The target is a nucleotidyltransferase from Thermococcus.

Target sequence: MVENILFEPRSLVAKTLLSGVPLSRNDRRYFYDFLEDYSEAEVLAYDLREILAEKVRVILTRKVQKLGDFYDLYLLYKYGLKVSKYKEAIIEKVVPVLRYEKYLENFRRNKASFNMRLDTILDEYELRLLNVEPDDNFVSFFNSLVKDIMKILDEIEI

Starting binder sequence: MSKAERKILELAKELGAKAYRIELEDFEEGKSIPALLLQDENGKPAVYFFKDENGEVSSVISID

This is the structural model for those sequences.
């Protein structure tokens, strides 16, 4: 799924969603068979910095932009992770995949025309999937994010 | 269990996947970010659900 790992992922002992939660009789009936196999596990969790760099790499190497990827970066920004701070990690994610002709073609197209406006990628279906409505802070963030990514694009020569 | 968590559990059941409570480390040191993790069919992280200050799921990050 995620290639070229830059930040060591963590193996965590995680409790199930139902751990410590009393269930109603209806819930026990509804989840009956599922619950028998639903136990604690060691789960792999990627570093949020890894997720940020990978999201930018996806944006730069895909043909058609998706609003959800930009919104994911907004959520990371609200947790203190700024794209401008991880320029080197982003370049390390992007450059190796450019050896594949399809990604290189998409990257060249994106580099030439990345200056985009939010209204060009809005999709009411994706807005419903995000389970939130974009606010004015997201619009401001999006415009700033586009500029930050364009600076990163200028540093990658092909 | 909140209504949002119930919805995630229902989704997990429909997909035959598993959902776990995890604590992600905030990049800004020592700050724990509670989240729910939904795995894909291979046991890899697929979707992260984050909670707001009221304990409701407010944010979703999916991983390809």

All structures and effects on binding described here come from a prediction model, not from laboratory measurement.

## Positions 27, 39 and 60

Q: What happens when the binder has tyrosine in place of Phe27, leucine in place of Gln39 and alanine in place of Val60?

A: The variant is predicted to strengthen binding and becomes the working design. Loop residue 27 still rests against the target's Arg49, now with a hydroxyl that may suit this polar neighbor. Strand residues 39 and 60 remain marginal, near the target's Val43 and Asp72. No single substitution can take the credit.

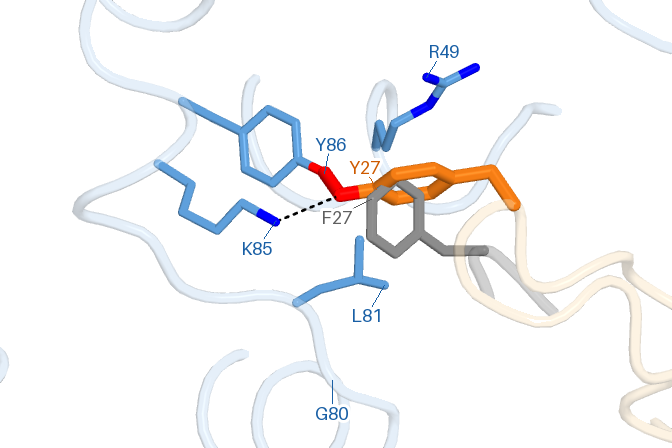
Tyrosine (orange) in place of Phe27 (gray), with target residues including Arg49 and Leu81 in blue. Here and below, any dashes link polar atoms that lie close in one sampled model; the text follows the consensus of the predictions, so the two can differ.

## Positions 18, 50 and 60

Q: What about tyrosine in place of Lys18, glycine in place of Phe50 and serine in place of Ala60?

A: This is predicted to be severely damaging, and the model cannot place the binder reliably. Tyrosine cannot reproduce Lys18's salt bridge to the target's Asp37, and glycine removes the ring that lay against the target's Tyr79. Either loss could matter.

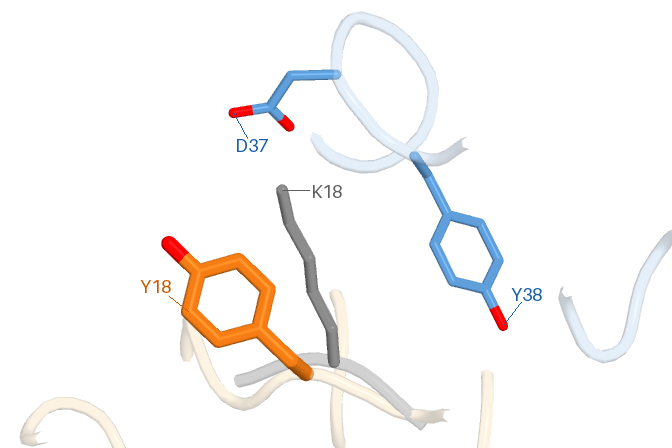
Tyrosine in place of Lys18, overlaid on the earlier pose beside the target's Asp37 and Tyr38.

## Position 48

Q: What is the effect of alanine in place of Tyr48?

A: By the model, the variant is less likely to bind, and its pose is uncertain. From the binder's third strand, Tyr48 hydrogen-bonds to the backbone of the target's Tyr46 and touches the target's Ile51. A methyl group is probably too short for either role.

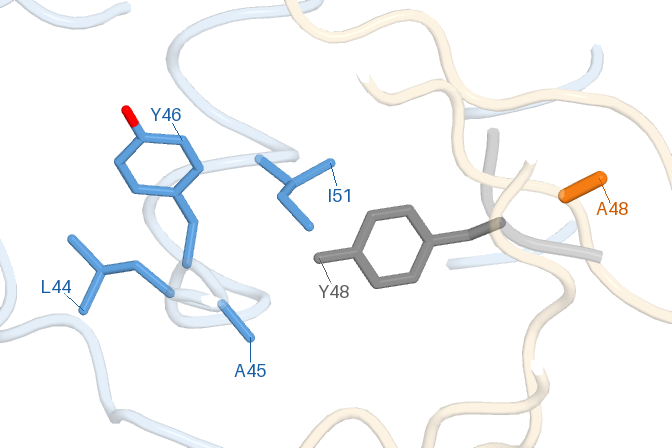
Alanine in place of Tyr48, near the target's Ala45, Tyr46 and Ile51.

## Position 15

Q: How does asparagine in place of Leu15 fare?

A: It is predicted to be advantageous and joins the working design. Neither side chain makes lasting contact from this helix position, so the benefit is presumably indirect. Nearby, the binder's Glu14 gains a hydrogen bond to the target's Tyr30, and its Lys18 meets the target's Phe34.

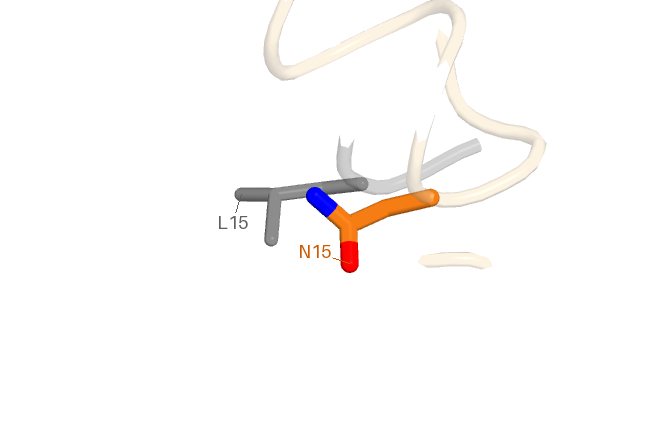
Asparagine in place of Leu15, with no target residue close enough to show.

## Positions 5, 9 and 17

Q: What follows from arginine in place of Glu5, tyrosine in place of Leu9 and serine in place of Ala17?

A: Predicted binding weakens sharply. The binder's Leu9 nestles among the target's Leu17, Leu18, Phe31, Phe34 and Tyr38, whereas tyrosine keeps only Leu18 and Phe31. Its larger, polar-tipped ring may fit this hydrophobic pocket poorly. The other two positions stay peripheral, though they may contribute.

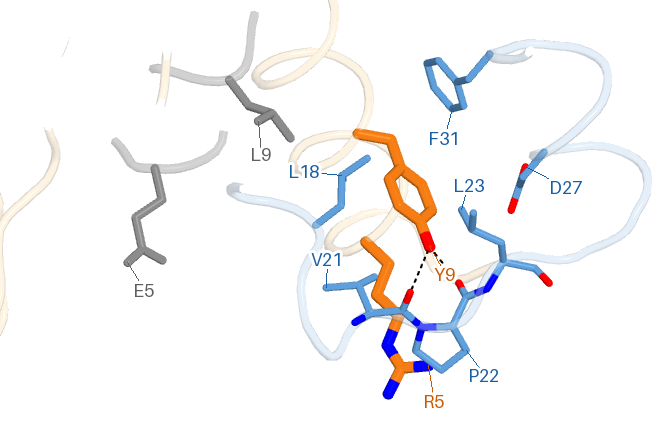
Tyrosine in place of Leu9 and arginine in place of Glu5, with the old binder overlaid on the new pose near the target's Leu18, Val21 and Phe31.

## Positions 27, 60 and 62

Q: What about phenylalanine in place of Tyr27, valine in place of Ala60 and asparagine in place of Ser62?

A: The model makes this variant far less likely to bind. In the working design, Tyr27 hydrogen-bonds to the target's Asp47, which phenylalanine's side chain cannot do. Binder residue 62 also loses its backbone hydrogen bond to the target's Lys55, while Val60 only grazes the surface. Both lost bonds are plausible causes.

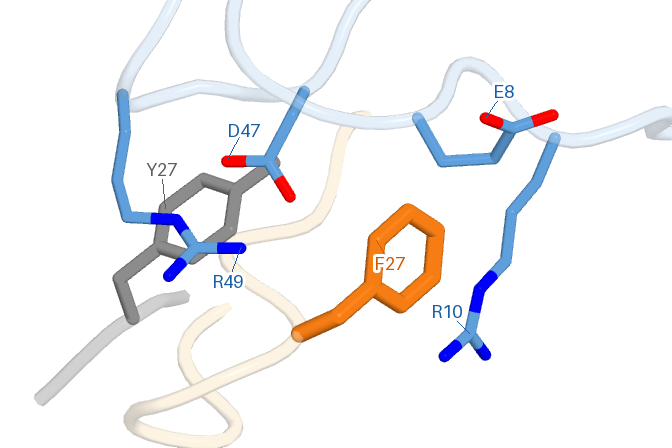
Phenylalanine in place of Tyr27, with the old binder overlaid on the new pose near the target's Arg10, Asp47 and Arg49.

## Positions 9, 25 and 48

Q: How does the binder fare with tryptophan in place of Leu9, aspartate in place of Glu25 and asparagine in place of Tyr48?

A: The set is predicted to be highly damaging, with no dependable pose. Tryptophan may overfill the leucine's pocket, the shorter aspartate may miss Glu25's salt bridge to the target's Arg10, and asparagine lacks Tyr48's reach and ring.

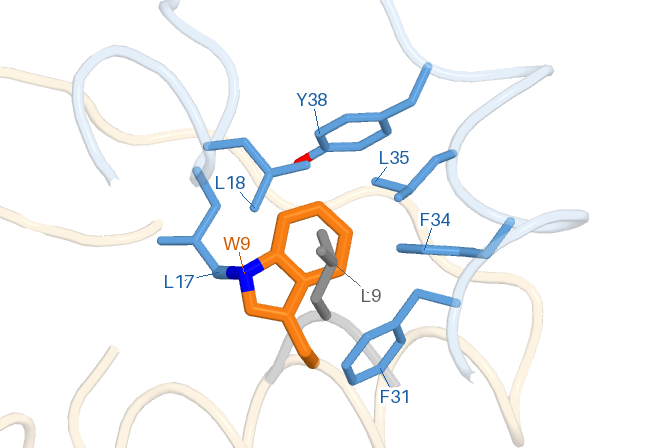
Tryptophan in place of Leu9, among the target's Leu17, Phe31, Phe34 and Tyr38.

## Positions 10, 20 and 64

Q: What comes of tryptophan in place of Glu10, methionine in place of Tyr20 and tryptophan in place of Asp64?

A: Binding is predicted to weaken greatly, and the placement is unreliable. The binder's Tyr20 covers the target's Ala14, Lys15, Thr16, Tyr38, Ala41 and Val43, a patch that slender methionine may cover poorly. Asp64's hydrogen bond to the backbone of the target's Met1 is also at risk.

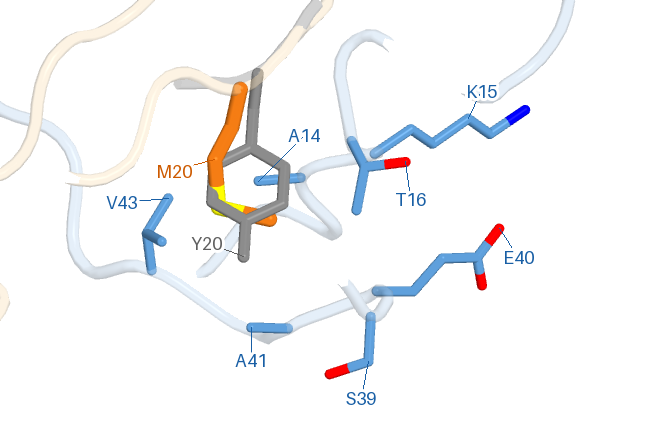
Methionine in place of Tyr20, near the target's Ala14, Thr16, Ala41 and Val43.

## Position 28

Q: What does methionine in place of Glu28 do?

A: It is predicted to be tolerated, with essentially no change, and is not carried forward. Both side chains lie against the target's Gly80, suggesting that this loop position does not need a negative charge.

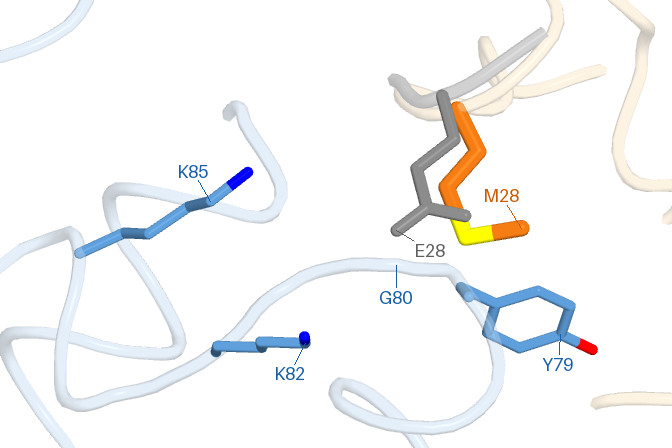
Methionine in place of Glu28, beside the target's Tyr79 and Gly80.

## Positions 10, 25 and 50

Q: What about methionine in place of Glu10, methionine in place of Glu25 and glutamine in place of Phe50?

A: The variant is much less likely to bind, by the model, which settles on no trustworthy pose. Met25 cannot form a salt bridge with the target's Arg10, and Gln50 offers the target's Tyr79 a polar amide instead of a ring. Their separate costs are unknown.

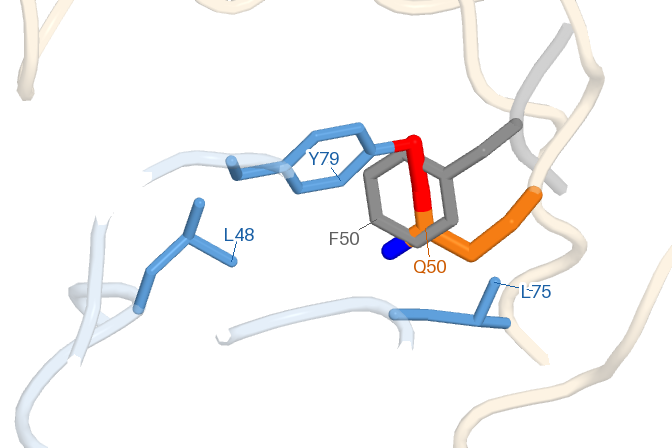
Glutamine in place of Phe50, near the target's Leu48, Leu75 and Tyr79.

## Position 33

Q: What is the effect of methionine in place of Ile33?

A: It is predicted to weaken binding. Isoleucine touches the target's Tyr79, and methionine also reaches Leu48 and Leu75 there. However, the binder's Tyr27 and Glu14 lose their hydrogen bonds to the target's Asp47 and Tyr30. The longer side chain may gain local contact by unsettling the wider fit.

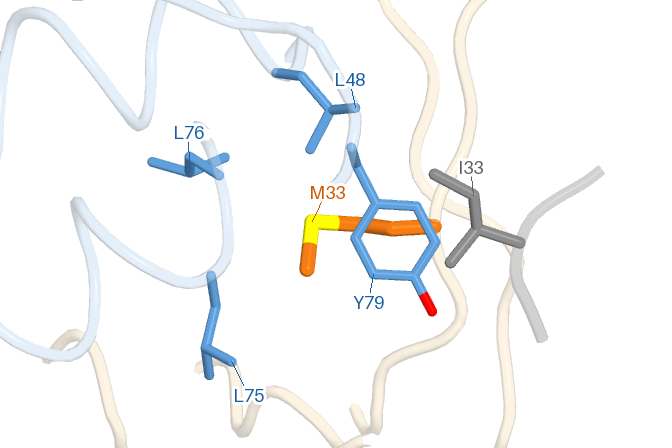
Methionine in place of Ile33, near the target's Leu48, Leu75 and Tyr79.

## Position 20

Q: How does phenylalanine in place of Tyr20 fare?

A: This is predicted to be very damaging. The ring keeps most of its partners but loses the target's Lys15, and binder residues 14 and 18 lose contacts with the target's Tyr30 and Phe34. Only the hydroxyl is removed, so it appears important, although the contacts do not explain so large an effect.

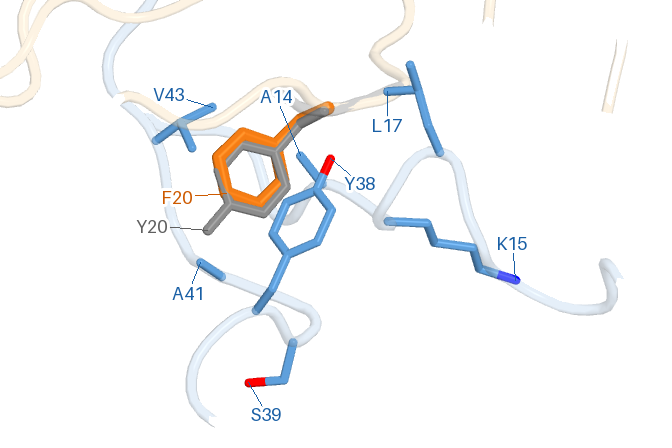
Phenylalanine in place of Tyr20, near the target's Lys15, Tyr38 and Val43.

## Positions 5, 19 and 28

Q: What follows from methionine in place of Glu5, isoleucine in place of Ala19 and glutamine in place of Glu28?

A: The model expects weaker binding. Met5 gains contact with the target's Leu17, and Ile19 keeps alanine's contacts, including a backbone hydrogen bond to the target's Tyr38. Gln28 leaves the target's Gly80, and the binder's helix loses contacts with the target's Asp27 and Tyr30. Extra bulk around Leu17 may shift that helix.

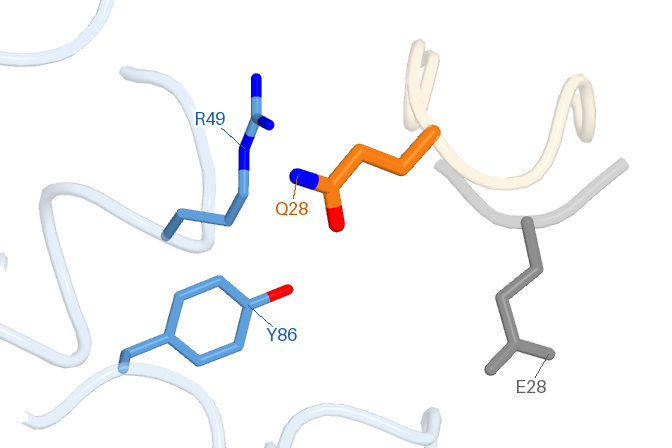
Glutamine in place of Glu28, with the old binder overlaid on the new pose near the target's Arg49 and Tyr86.

## Positions 22, 28 and 36

Q: What about leucine in place of Ile22, glycine in place of Glu28 and phenylalanine in place of Leu36?

A: Together they are predicted to be damaging. Leu22 only brushes the target's Leu12, where isoleucine sits snugly, and Gly28 loses touch with the target. Phe36 presses closer to the target's Leu17, but this apparently does not compensate.

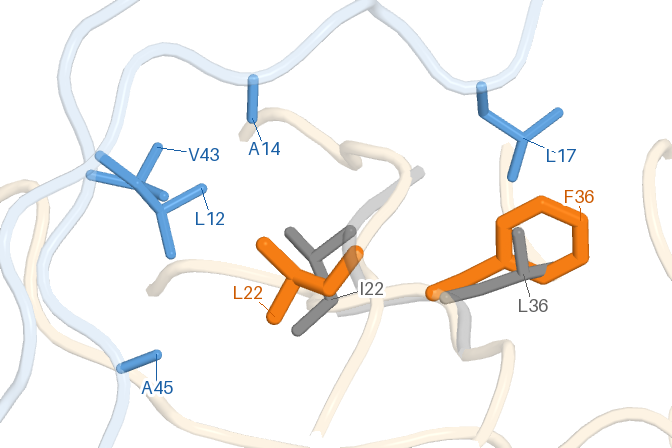
Leucine in place of Ile22 and phenylalanine in place of Leu36, near the target's Leu12, Leu17 and Val43.

## Positions 4, 28 and 51

Q: What comes of lysine in place of Ala4, glutamine in place of Glu28 and leucine in place of Lys51?

A: The variant is more likely to bind, by the model, and becomes the working design. Gln28's amide can donate a hydrogen bond, and here it bonds to the backbone of the target's Gly80. Lys4 makes no lasting contact, and Leu51 only skims the target's Tyr79. Gln28 also appeared in a weaker variant, so it cannot be credited alone.

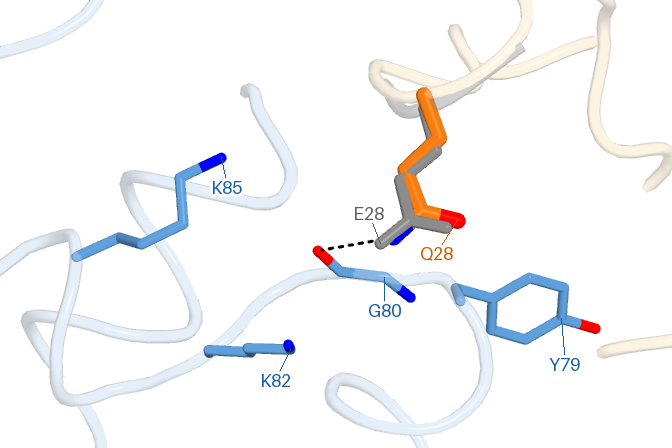
Glutamine in place of Glu28, beside the target's Tyr79 and Gly80.

## Positions 20, 28 and 50

Q: What happens with histidine in place of Tyr20, methionine in place of Gln28 and leucine in place of Phe50?

A: Predicted binding falls steeply, and the pose shifts. His20 bonds to the backbone of the target's Ser39 but gives up Ala41 and Val43. Met28 loses the bond to the target's Gly80, and Leu50 trades the target's Leu75 and Tyr79 for Asp72 and Leu76. The smaller side chains at 20 and 50 may anchor the sheet less well.

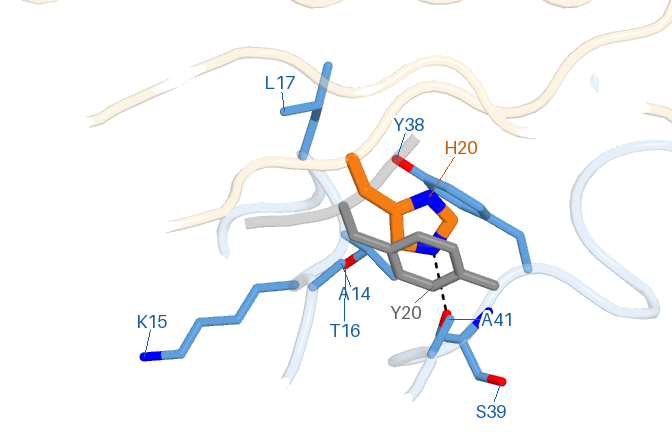
Histidine in place of Tyr20, near the target's Lys15, Tyr38 and Ser39.

## Positions 10, 14 and 50

Q: What about tryptophan in place of Glu10, isoleucine in place of Glu14 and tryptophan in place of Phe50?

A: The combination is predicted to weaken binding greatly. Trp10 gains a hydrogen bond to the target's Tyr30 and contact with Phe31, while Ile14 loses glutamate's bond to that same tyrosine. Trp50 keeps the target's Tyr79 but swaps Leu75 for Leu48, which the binder's Tyr48 no longer touches. Crowding is a possible cause.

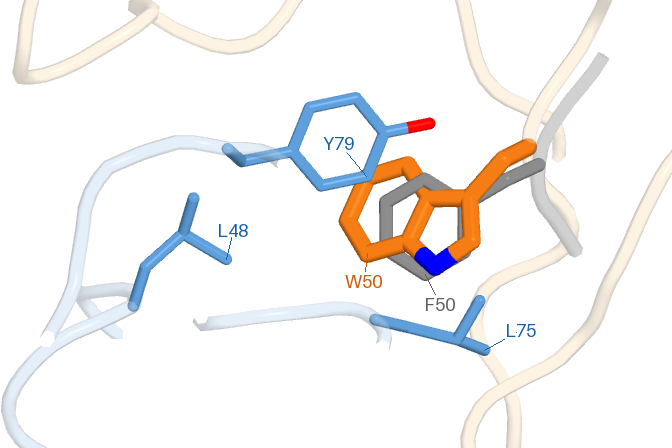
Tryptophan in place of Phe50, near the target's Leu48, Leu75 and Tyr79.

## Position 34

Q: What does lysine in place of Pro34 do?

A: It is predicted to strengthen binding and is kept. Neither residue makes steady target contact, but removing proline frees the backbone of the second strand and may let the neighboring loop resettle. There, the binder's Glu25 backbone and Tyr27 gain hydrogen bonds to the target's Arg10, while residues 27 and 28 ease away from the target's Arg49 and Gly80.

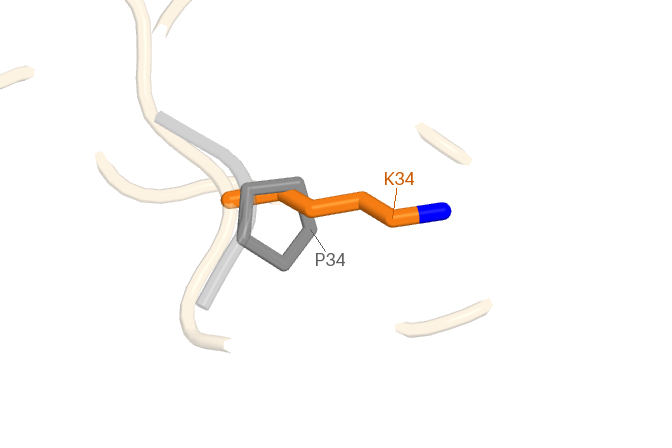
Lysine in place of Pro34, with no target residue close enough to show.

## What the target favors

The best design carries Lys4, Asn15, Tyr27, Gln28, Lys34, Leu39, Leu51 and Ala60. It is far more likely to bind than the starting binder, by the model, and its predicted interface is confident.

Final binder sequence: MSKKERKILELAKENGAKAYRIELEDYQEGKSIKALLLLDENGKPAVYFFLDENGEVSSAISID

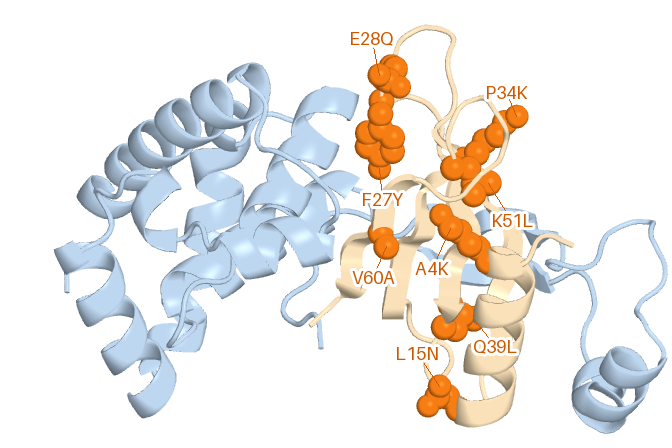
The final complex, with the target pale blue, the binder pale orange and side chains that differ from the start as orange spheres.

On the binder's helix, the predictions favor a compact hydrophobic side chain, Leu9, in the pocket around the target's Leu17, Phe31 and Phe34. Nearby, the binder's Arg6 and Lys18 pair with the target's Asp27 and Asp37.

On the sheet, the best-supported preferences are tyrosine at 20, where even phenylalanine is predicted to be costly, and tyrosine over alanine at 48, where it reaches the target's Tyr46 backbone. The model also favors Ile33 and, on evidence from combined substitutions, Phe50 against the target's Tyr79, with Tyr27 bonding to the target's Arg10 and Asp47. Backbone hydrogen bonds from binder residues 21 and 62 to the target's Lys15 and Lys55 help hold the sheet.

Away from the interface, the predictions favor polar Asn15 and Lys34. They argue against stripping these tyrosines of their hydroxyls or rings, and against adding bulk at 9, 33 or 50 merely to reach more of the target.